# Mutating an antibody Fv against a head-tail adaptor protein

The target is a head-tail adaptor protein, or possibly one domain of it. The site in question spans several strands and neighbouring loops, mixing hydrophobic and charged side chains.

Target sequence: MSDKPLNPGDLNCRVILREVKSGRGPLGEVLPAAPVVMGKAWAKIEPISNRKIRSADQQQIVETCLFTLYPRRDISIDWQIVTTAGVFTVRVVDRVSHADRILITGEADIRHDRTEP

Starting Fv: VH: EVQLLESGGGLVQPGGSLRLSCAASGFTFSNYDMSWVRQAPGKGLEWVSSIWAIFGLKYYADSVKGRFTISRDNSKNTLYLQMNSLRAEDTAVYYCARGFFPIYTPNDNDIVWGQGTTVTVSS VL: QAVLTQPASLSASPGASASLTCTLRSGISVGEYEIYWYQQKPGSPPQYLLRYVSDKLKQQGSGVPSRFSGSKDASANAGILLISGLQSEDEADYYCMIELFTDDVFGGGTKLTVL

Predicted complex (target, then binder):
């Protein structure tokens, strides 16, 4: 076996993880969902697809990426992964295919659509 | 060569204020998370504050919340720590530290520390 | 209870190995965190040594000798810094750190003496 350390270059992108929560107001009403920063992580980011999607009176570019992260149990569907290229919403979390990593499918509008709350 | 140079330390009375600066060179300053870490005489390292490159998010240790403000000026490649309402327990060497570069390829992945600047809070 | 616990001191002979532990608080699993290690010699700033998640996901700081390595002991809930082939210049304080949510958290440090 090589005695060189494995380069963490496979997980070479620093990302911010945000949980998007719909809270409840004092009267039990559902409040608008708001992102809550949960921390940072290293990720591998691989584009899967880039499709134009036409809705009503506008056109959007939707990018789907595969994110590989260290095993963690907190990330769920509808969380966000914030990258230098955009904000991705978590659509799939695969914790079963590999013991040493998790695979996340995320979708984004390629353009940044909001700033830090 | 990456360099971090802290300044602005000194002797101050309790309740006073100081502003620390950290001049950065040798890297694209705006791309990096930056932190302040302090060390009281004869003690260990204590994280004080960080400012993240993405969105400029700012975070503070509980011991300094409401008294200290971290900021950065990317046009001057300078990190700041405004310290108000200083207490004797804030006496320490204050280090500036650079975090990792968020890149698609692995380059320049060292955490880098400055030489520190000494703050003494004493009447 | 401290988030990270390190023994205050450790002694080892030149040429031997030293195993420095960094134990995470109950409720915080070492398997879910990247462990950072720093060396600090008297009168000097800390120096980054390495970070460790797993044998496949680790990174050595620039210029750090290969005799410094990281590991984890899941049964002890601890990160480990192994220094093999100890030399006199390895006498220093060693700190572990994790990124816990939005905060950086340091251990209390271990003073390594090389006798």
């Amino acid at each position: 076996m090589s005695d060189k350390p494995l380069n963490p270059g496979d997980l070479n992108c620093r990302v911010i993880l945000r949980e998007v929560k719909s809270g409840r107001g004092p009267l039990g009403e559902v409040l608008p969902a708001a992102p809550v920063v949960m921390g940072k992580a290293w990720a591998k980011i691989e584009p899967i697809s880039n499709r134009k999607i036409r809705s009503a009176d506008q056109q959007q570019i939707v990018e789907t990426c595969l994110f590989t992260l260290y095993p963690r149990r907190d990330i769920s569907i509808d969380w966000q992964i914030v990258t230098t290229a955009g904000v991705f919403t978590v659509r799939v979390v695969d914790r079963v295919s590999h013991a040493d990593r998790i695979l996340i499918t995320g979708e984004a509008d390629i353009r940044h659509d909001r700033t830090e709350p | 060569e990456v360099q971090l140079l802290e300044s602005g330390g000194g002797l101050v009375q309790p309740g006073g204020s100081l502003r620390l600066s950290c001049a950065a060179s040798g890297f694209t300053f705006s791309n990096y998370d930056m932190s302040w870490v302090r060390q009281a005489p004869g003690k260990g390292l204590e994280w004080v504050s960080s400012i993240w490159a993405i969105f400029g998010l700012k975070y503070y240790a509980d011991s300094v919340k409401g008294r200290f403000t971290i900021s950065r000026d990317n046009s001057k490649n300078t990190l700041y720590l405004q310290m108000n309402s200083l207490r004797a327990e804030d006496t320490a060497v204050y280090y500036c530290a650079r975090g990792f570069f968020p890149i698609y390829t692995p380059n320049d992945n060292d955490i880098v520390w400055g030489q520190g600047t000494t703050v003494t809070v004493s009447s | 209870q401290a988030v990270l616990t390190q023994p205050a001191s450790l002694s080892a002979s030149p040429g031997a190995s030293a195993s420095l532990t960094c134990t995470l608080r109950s409720g915080i699993s070492v398997g879910e965190y990247e462990i950072y290690w720093y060396q600090q010699k008297p009168g000097s700033p800390p120096q980054y040594l390495l970070r460790y998640v797993s044998d496949k996901l680790k990174q050595q700081g620039s210029g750090v000798p290969s005799r410094f390595s990281g590991s984890k002991d899941a049964s002890a809930n601890a990160g480990i810094l192994l220094i093999s082939g100890l030399q006199s210049e390895d006498e220093a304080d060693y700190y572990c750190m994790i990124e816990l949510f939005t905060d950086d958290v340091f251990g209390g440090g271990t003073k390594l003496t090389v006798l």

All structures and binding effects here are computed rather than measured. Binder residues carry H: (heavy chain) or L: (light chain), target residues have no prefix, and numbering is sequential along each chain. Each variant is made from, and compared with, the baseline, meaning the best design so far.

## H:P106L

H:P106L would impair recognition of the target. True?

Result: True, recognition is predicted to suffer. H:P106, in CDR-H3, has no steady target contact, and the variant cannot be placed reliably, so contacts do not explain the loss. The mutation is dropped.

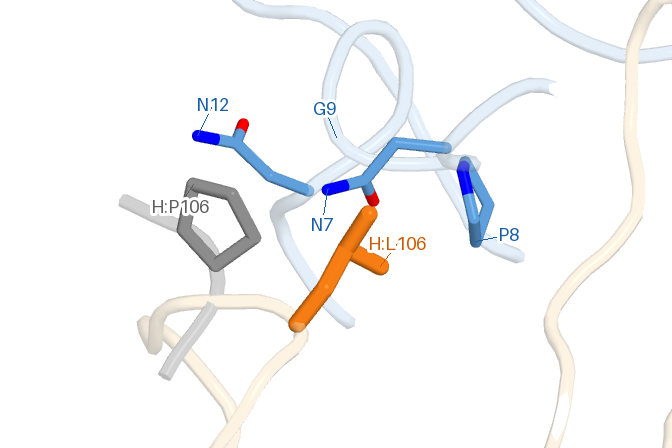
H:P106L overlaid on the baseline pose near N7, P8, G9 and N12, with the old side chain gray, the new one orange and target residues blue. Throughout, dashed lines are the polar contacts of just the one model drawn; a bond that most other predictions lack is treated as absent in the text.

## H:Y104H/L:G31Y

Where does this variant stand relative to the baseline?

Result: About level in predicted binding. H:Y104 in CDR-H3 only grazes N12, whereas histidine rests against it and forms a backbone-to-backbone hydrogen bond. In CDR-L1, L:G31 and its replacement both just brush P71, while L:E32 gains contact with R72. The added contacts bring no net benefit, and the baseline stays.

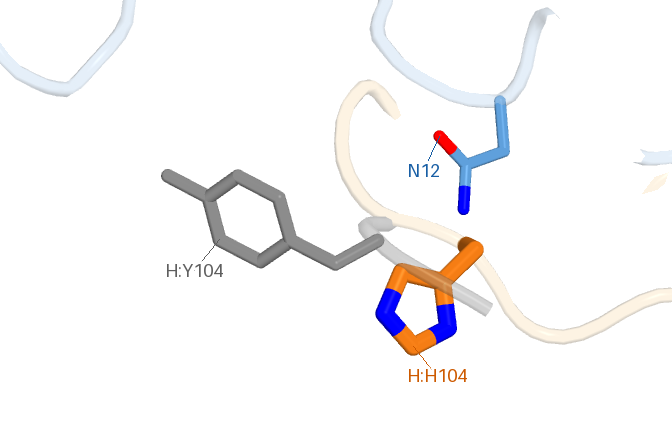
H:Y104H beside N12, with the old binder overlaid on the new pose.

## L:V53F

Does L:V53F weaken binding?

Result: Yes, predicted binding weakens. L:V53 in CDR-L2 lies against Y70. The phenylalanine variant has no dependable pose, which leaves the cause open. Valine stays.

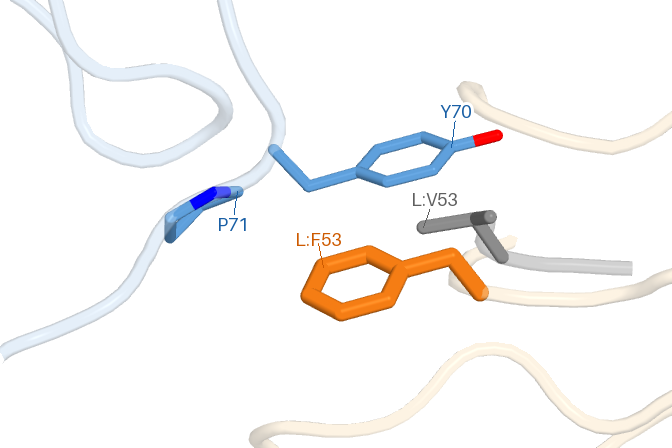
L:V53F beside Y70 and P71.

## H:D33S/H:Y59W

Does this pair reduce affinity for the target?

Result: Yes, predicted affinity falls sharply. H:D33 in CDR-H1 forms a salt bridge with K40, while H:Y59 in CDR-H2 skims V37. Removing the negative charge is a plausible cause, but the variant's pose is uncertain and the bulky tryptophan may contribute. Neither mutation is kept.

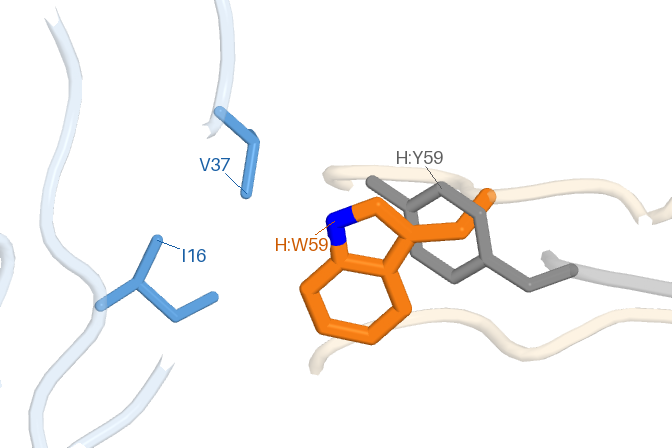
H:Y59W near I16 and V37.

## H:Y104L/L:L57Y

How would you characterise this pair's impact on the bound state?

Result: The modelled bound state is stabilised. Where tyrosine grazes N12, H:L104 makes a backbone hydrogen bond with it and nestles against N12 and W42. In CDR-L2, L:Y57 keeps leucine's contacts with L11 and Y70 and adds P8. Fuller coverage of nonpolar surface may explain the gain, though neither mutation is isolated. Both enter the baseline.

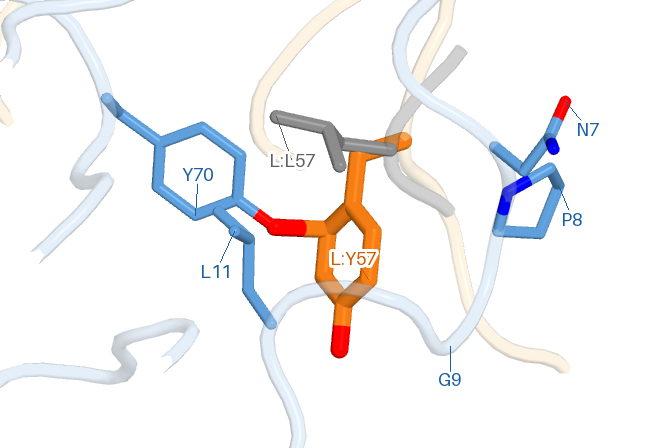
L:L57Y among N7, P8, G9, L11 and Y70.

## L:V53F on the current baseline

L:V53F would impair recognition in this setting. True?

Result: Not true; predicted recognition improves. Phenylalanine keeps valine's contact with Y70 and extends to P71, both good partners for an aromatic ring. The same mutation hurts the starting design, so its benefit appears to depend on H:Y104L, L:L57Y or both. It is carried forward.

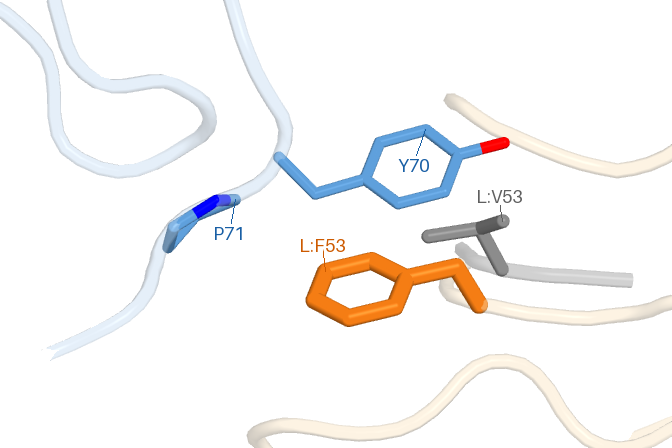
L:V53F with Y70 and P71.

## H:Y59F/L:E34S

Where does this variant stand against the baseline?

Result: Far behind in predicted binding. H:F59 skims V37 just as tyrosine does. In CDR-L1, L:E34 both hydrogen-bonds to Y70 and leans on it, while the shorter serine keeps only the bond. L:Y36 gains a hydrogen bond to W42, but H:L104 loses its backbone bond with N12 and its contact with W42, suggesting a disturbance beyond the mutated sites. The pair is dropped.

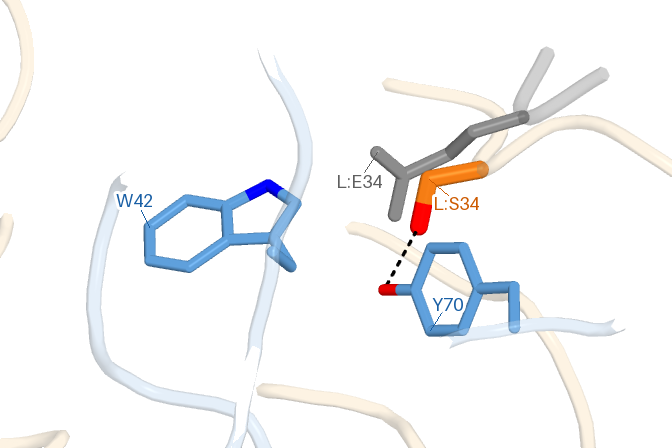
L:E34S beside W42 and Y70.

## L:Y57L/L:F101V

Does this pair weaken binding?

Result: Yes, it is predicted to. In this baseline, L:Y57 contacts L6, L11, Y70, D100 and R101 and hydrogen-bonds to the D100 backbone. Leucine reaches only W42 and Y70. In CDR-L3, valine preserves the contact of L:F101 with M38. Packing is also lost between H:W52 and G39, and between L:K56 and D100. Losing tyrosine's reach and hydroxyl may be the main cost. The baseline stays.

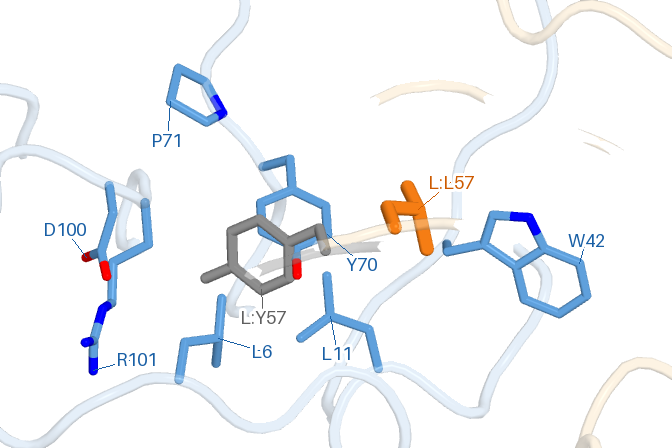
L:Y57L among L6, L11, W42, Y70, D100 and R101.

## H:F55E/L:F101G

Does this pair reduce affinity?

Result: No, predicted affinity increases. In CDR-H2, glutamate retains the contact of H:F55 with V82 and adds a salt bridge with R18. L:G101 gives up packing against M38 and only brushes M38, G39 and K40. The new charge pairing is a likely contributor, although glycine's effect cannot be separated from it. Both join the baseline.

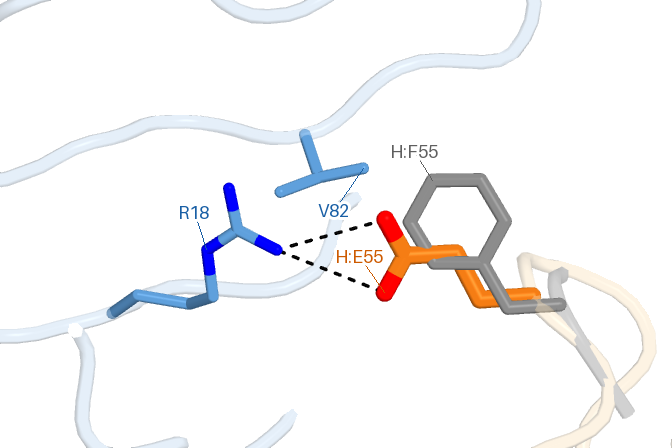
H:F55E beside R18 and V82.

## H:D33G/H:P106N

How does this pair affect the bound state?

Result: The modelled complex is strongly destabilised. Glycine loses the salt bridge from H:D33 to K40 and makes no lasting contact. H:N106 just reaches L6, where proline has no steady partner. The missing charge, looser loops or both could be responsible. Neither mutation is kept.

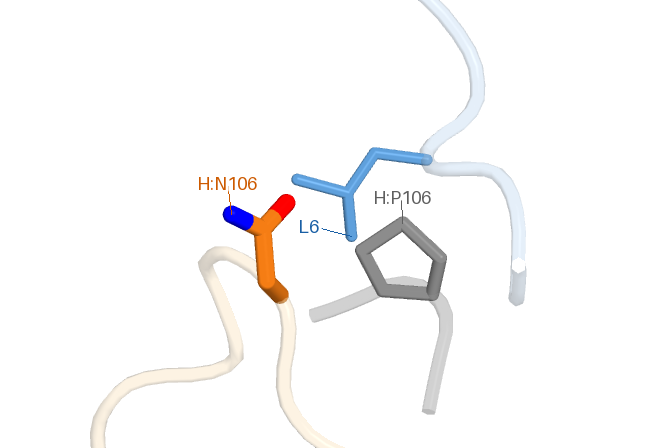
H:P106N near L6, with the old binder overlaid on the new pose.

## H:P102V/H:I103Y

This pair would impair recognition. True?

Result: Not true; predicted recognition stays about steady. In CDR-H3, valine preserves proline's backbone hydrogen bond with R14 and its contact with T84. H:I103 lightly touches N12, C13 and T84, whereas tyrosine settles against N12 and C13 and hydrogen-bonds to N12. The closer contact yields no evident gain, so the baseline stays.

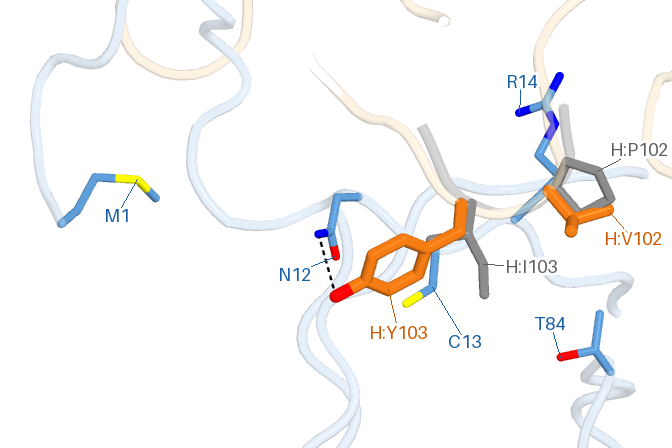
H:P102V/H:I103Y near N12, C13, R14 and T84.

## H:D33L/H:P102L

Where does this variant stand relative to the baseline?

Result: Behind it in predicted binding. H:L33 rests against K40 but cannot replace aspartate's salt bridge. H:L102 keeps proline's backbone bond with R14 and contact with T84, and adds packing against R14. The lost charge therefore seems the likelier cause. The pair is dropped.

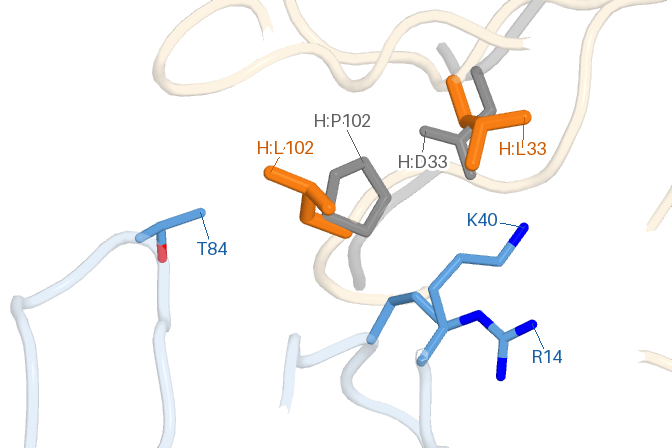
H:D33L/H:P102L with R14, K40 and T84.

## H:I103H

Does H:I103H weaken binding?

Result: No, predicted binding looks unaffected. In place of isoleucine's glancing contacts, histidine sits against C13 and T84 and hydrogen-bonds to T84. Elsewhere, L:K56 loses its salt bridge with D100, which may offset the gain. Isoleucine stays.

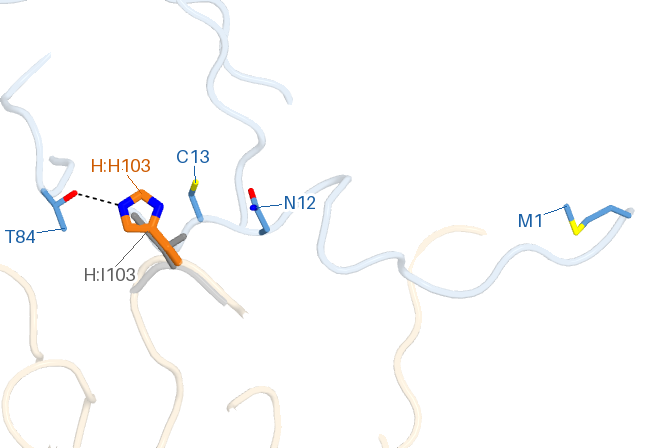
H:I103H near M1, N12, C13 and T84.

## H:I54A/H:Y59I

Does this pair reduce affinity?

Result: Yes, computed affinity decreases. In CDR-H2, H:I54 presses against I16, which alanine scarcely reaches. H:I59 loses tyrosine's faint touch on V37, although H:L57 gains contact there. Thinner hydrophobic cover over I16 may account for the decline. The baseline stays.

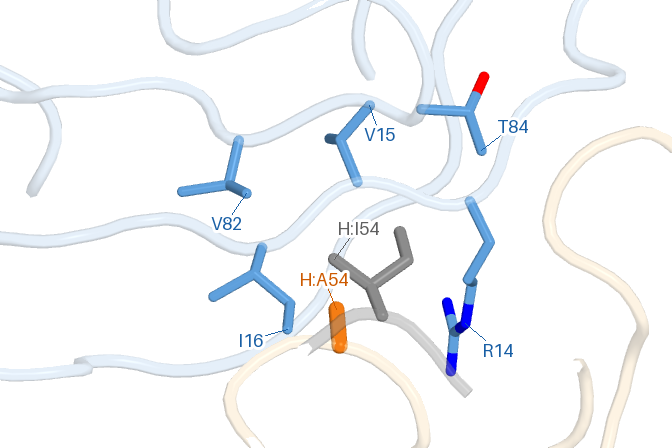
H:I54A near R14, V15, I16, V82 and T84.

## H:F100P/L:Y57L

How would you characterise this pair's impact on the bound state?

Result: It is predicted to be strongly destabilised. Proline, like H:F100 in CDR-H3, contacts W42. L:L57 keeps L11 and Y70 while trading R101 for L6. These modest shifts do not explain so large a loss, though proline may distort the loop or cover W42 less well. Neither mutation is kept.

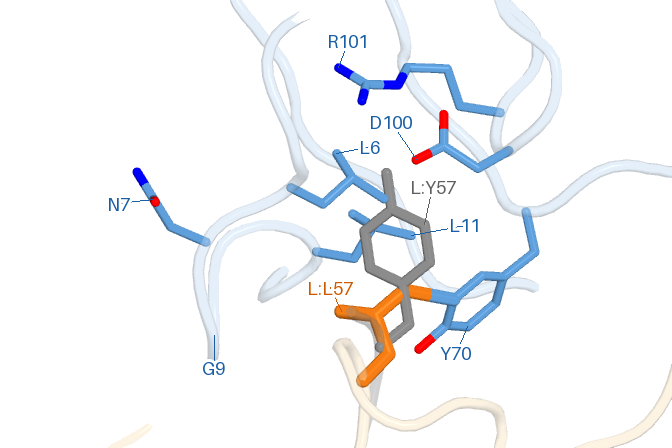
L:Y57L among L6, L11, Y70, D100 and R101.

## The design with H:F55E/H:Y104L/L:V53F/L:L57Y/L:F101G

This is the best design of the series. Its predicted binding is far better than that of the starting Fv, and its interface is modelled with moderate confidence.

Final Fv: VH: EVQLLESGGGLVQPGGSLRLSCAASGFTFSNYDMSWVRQAPGKGLEWVSSIWAIEGLKYYADSVKGRFTISRDNSKNTLYLQMNSLRAEDTAVYYCARGFFPILTPNDNDIVWGQGTTVTVSS VL: QAVLTQPASLSASPGASASLTCTLRSGISVGEYEIYWYQQKPGSPPQYLLRYFSDKYKQQGSGVPSRFSGSKDASANAGILLISGLQSEDEADYYCMIELGTDDVFGGGTKLTVL

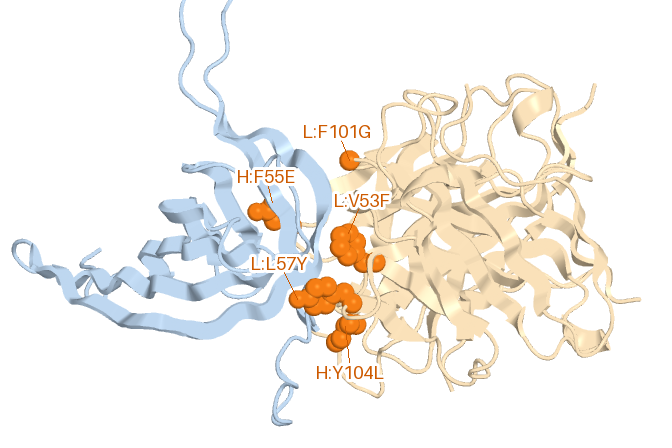
The final complex, with the target pale blue, the binder pale orange and side chains that differ from the start as orange spheres.

## What this target wants

The predictions favour acidic side chains facing the target's basic ones: H:D33 at K40, H:E55 at R18, L:E32 at R73, and L:E99 at R14 and K40. The light-chain pairings appear in the models but are untested by mutation.

They also favour hydrophobic cover, with H:W52 and H:I54 over I16, and H:F100 and H:L104 against W42. Around Y70, the preferred set is hydrogen-bonding L:E34 with aromatic L:Y57 and L:F53, the last helping only once H:Y104L/L:L57Y is present.

CDR-H3 holds N12 and R14 through backbone bonds. H:P102 and H:I103 tolerate some substitution, but extra contacts there bring no predicted advantage.

The predictions argue against removing the charge of H:D33, since every variant that does so falls behind. Replacing H:P106, H:F100 or H:Y59, or shrinking H:I54, L:E34 or L:Y57, also looks unfavourable, although most of that evidence comes from paired mutations.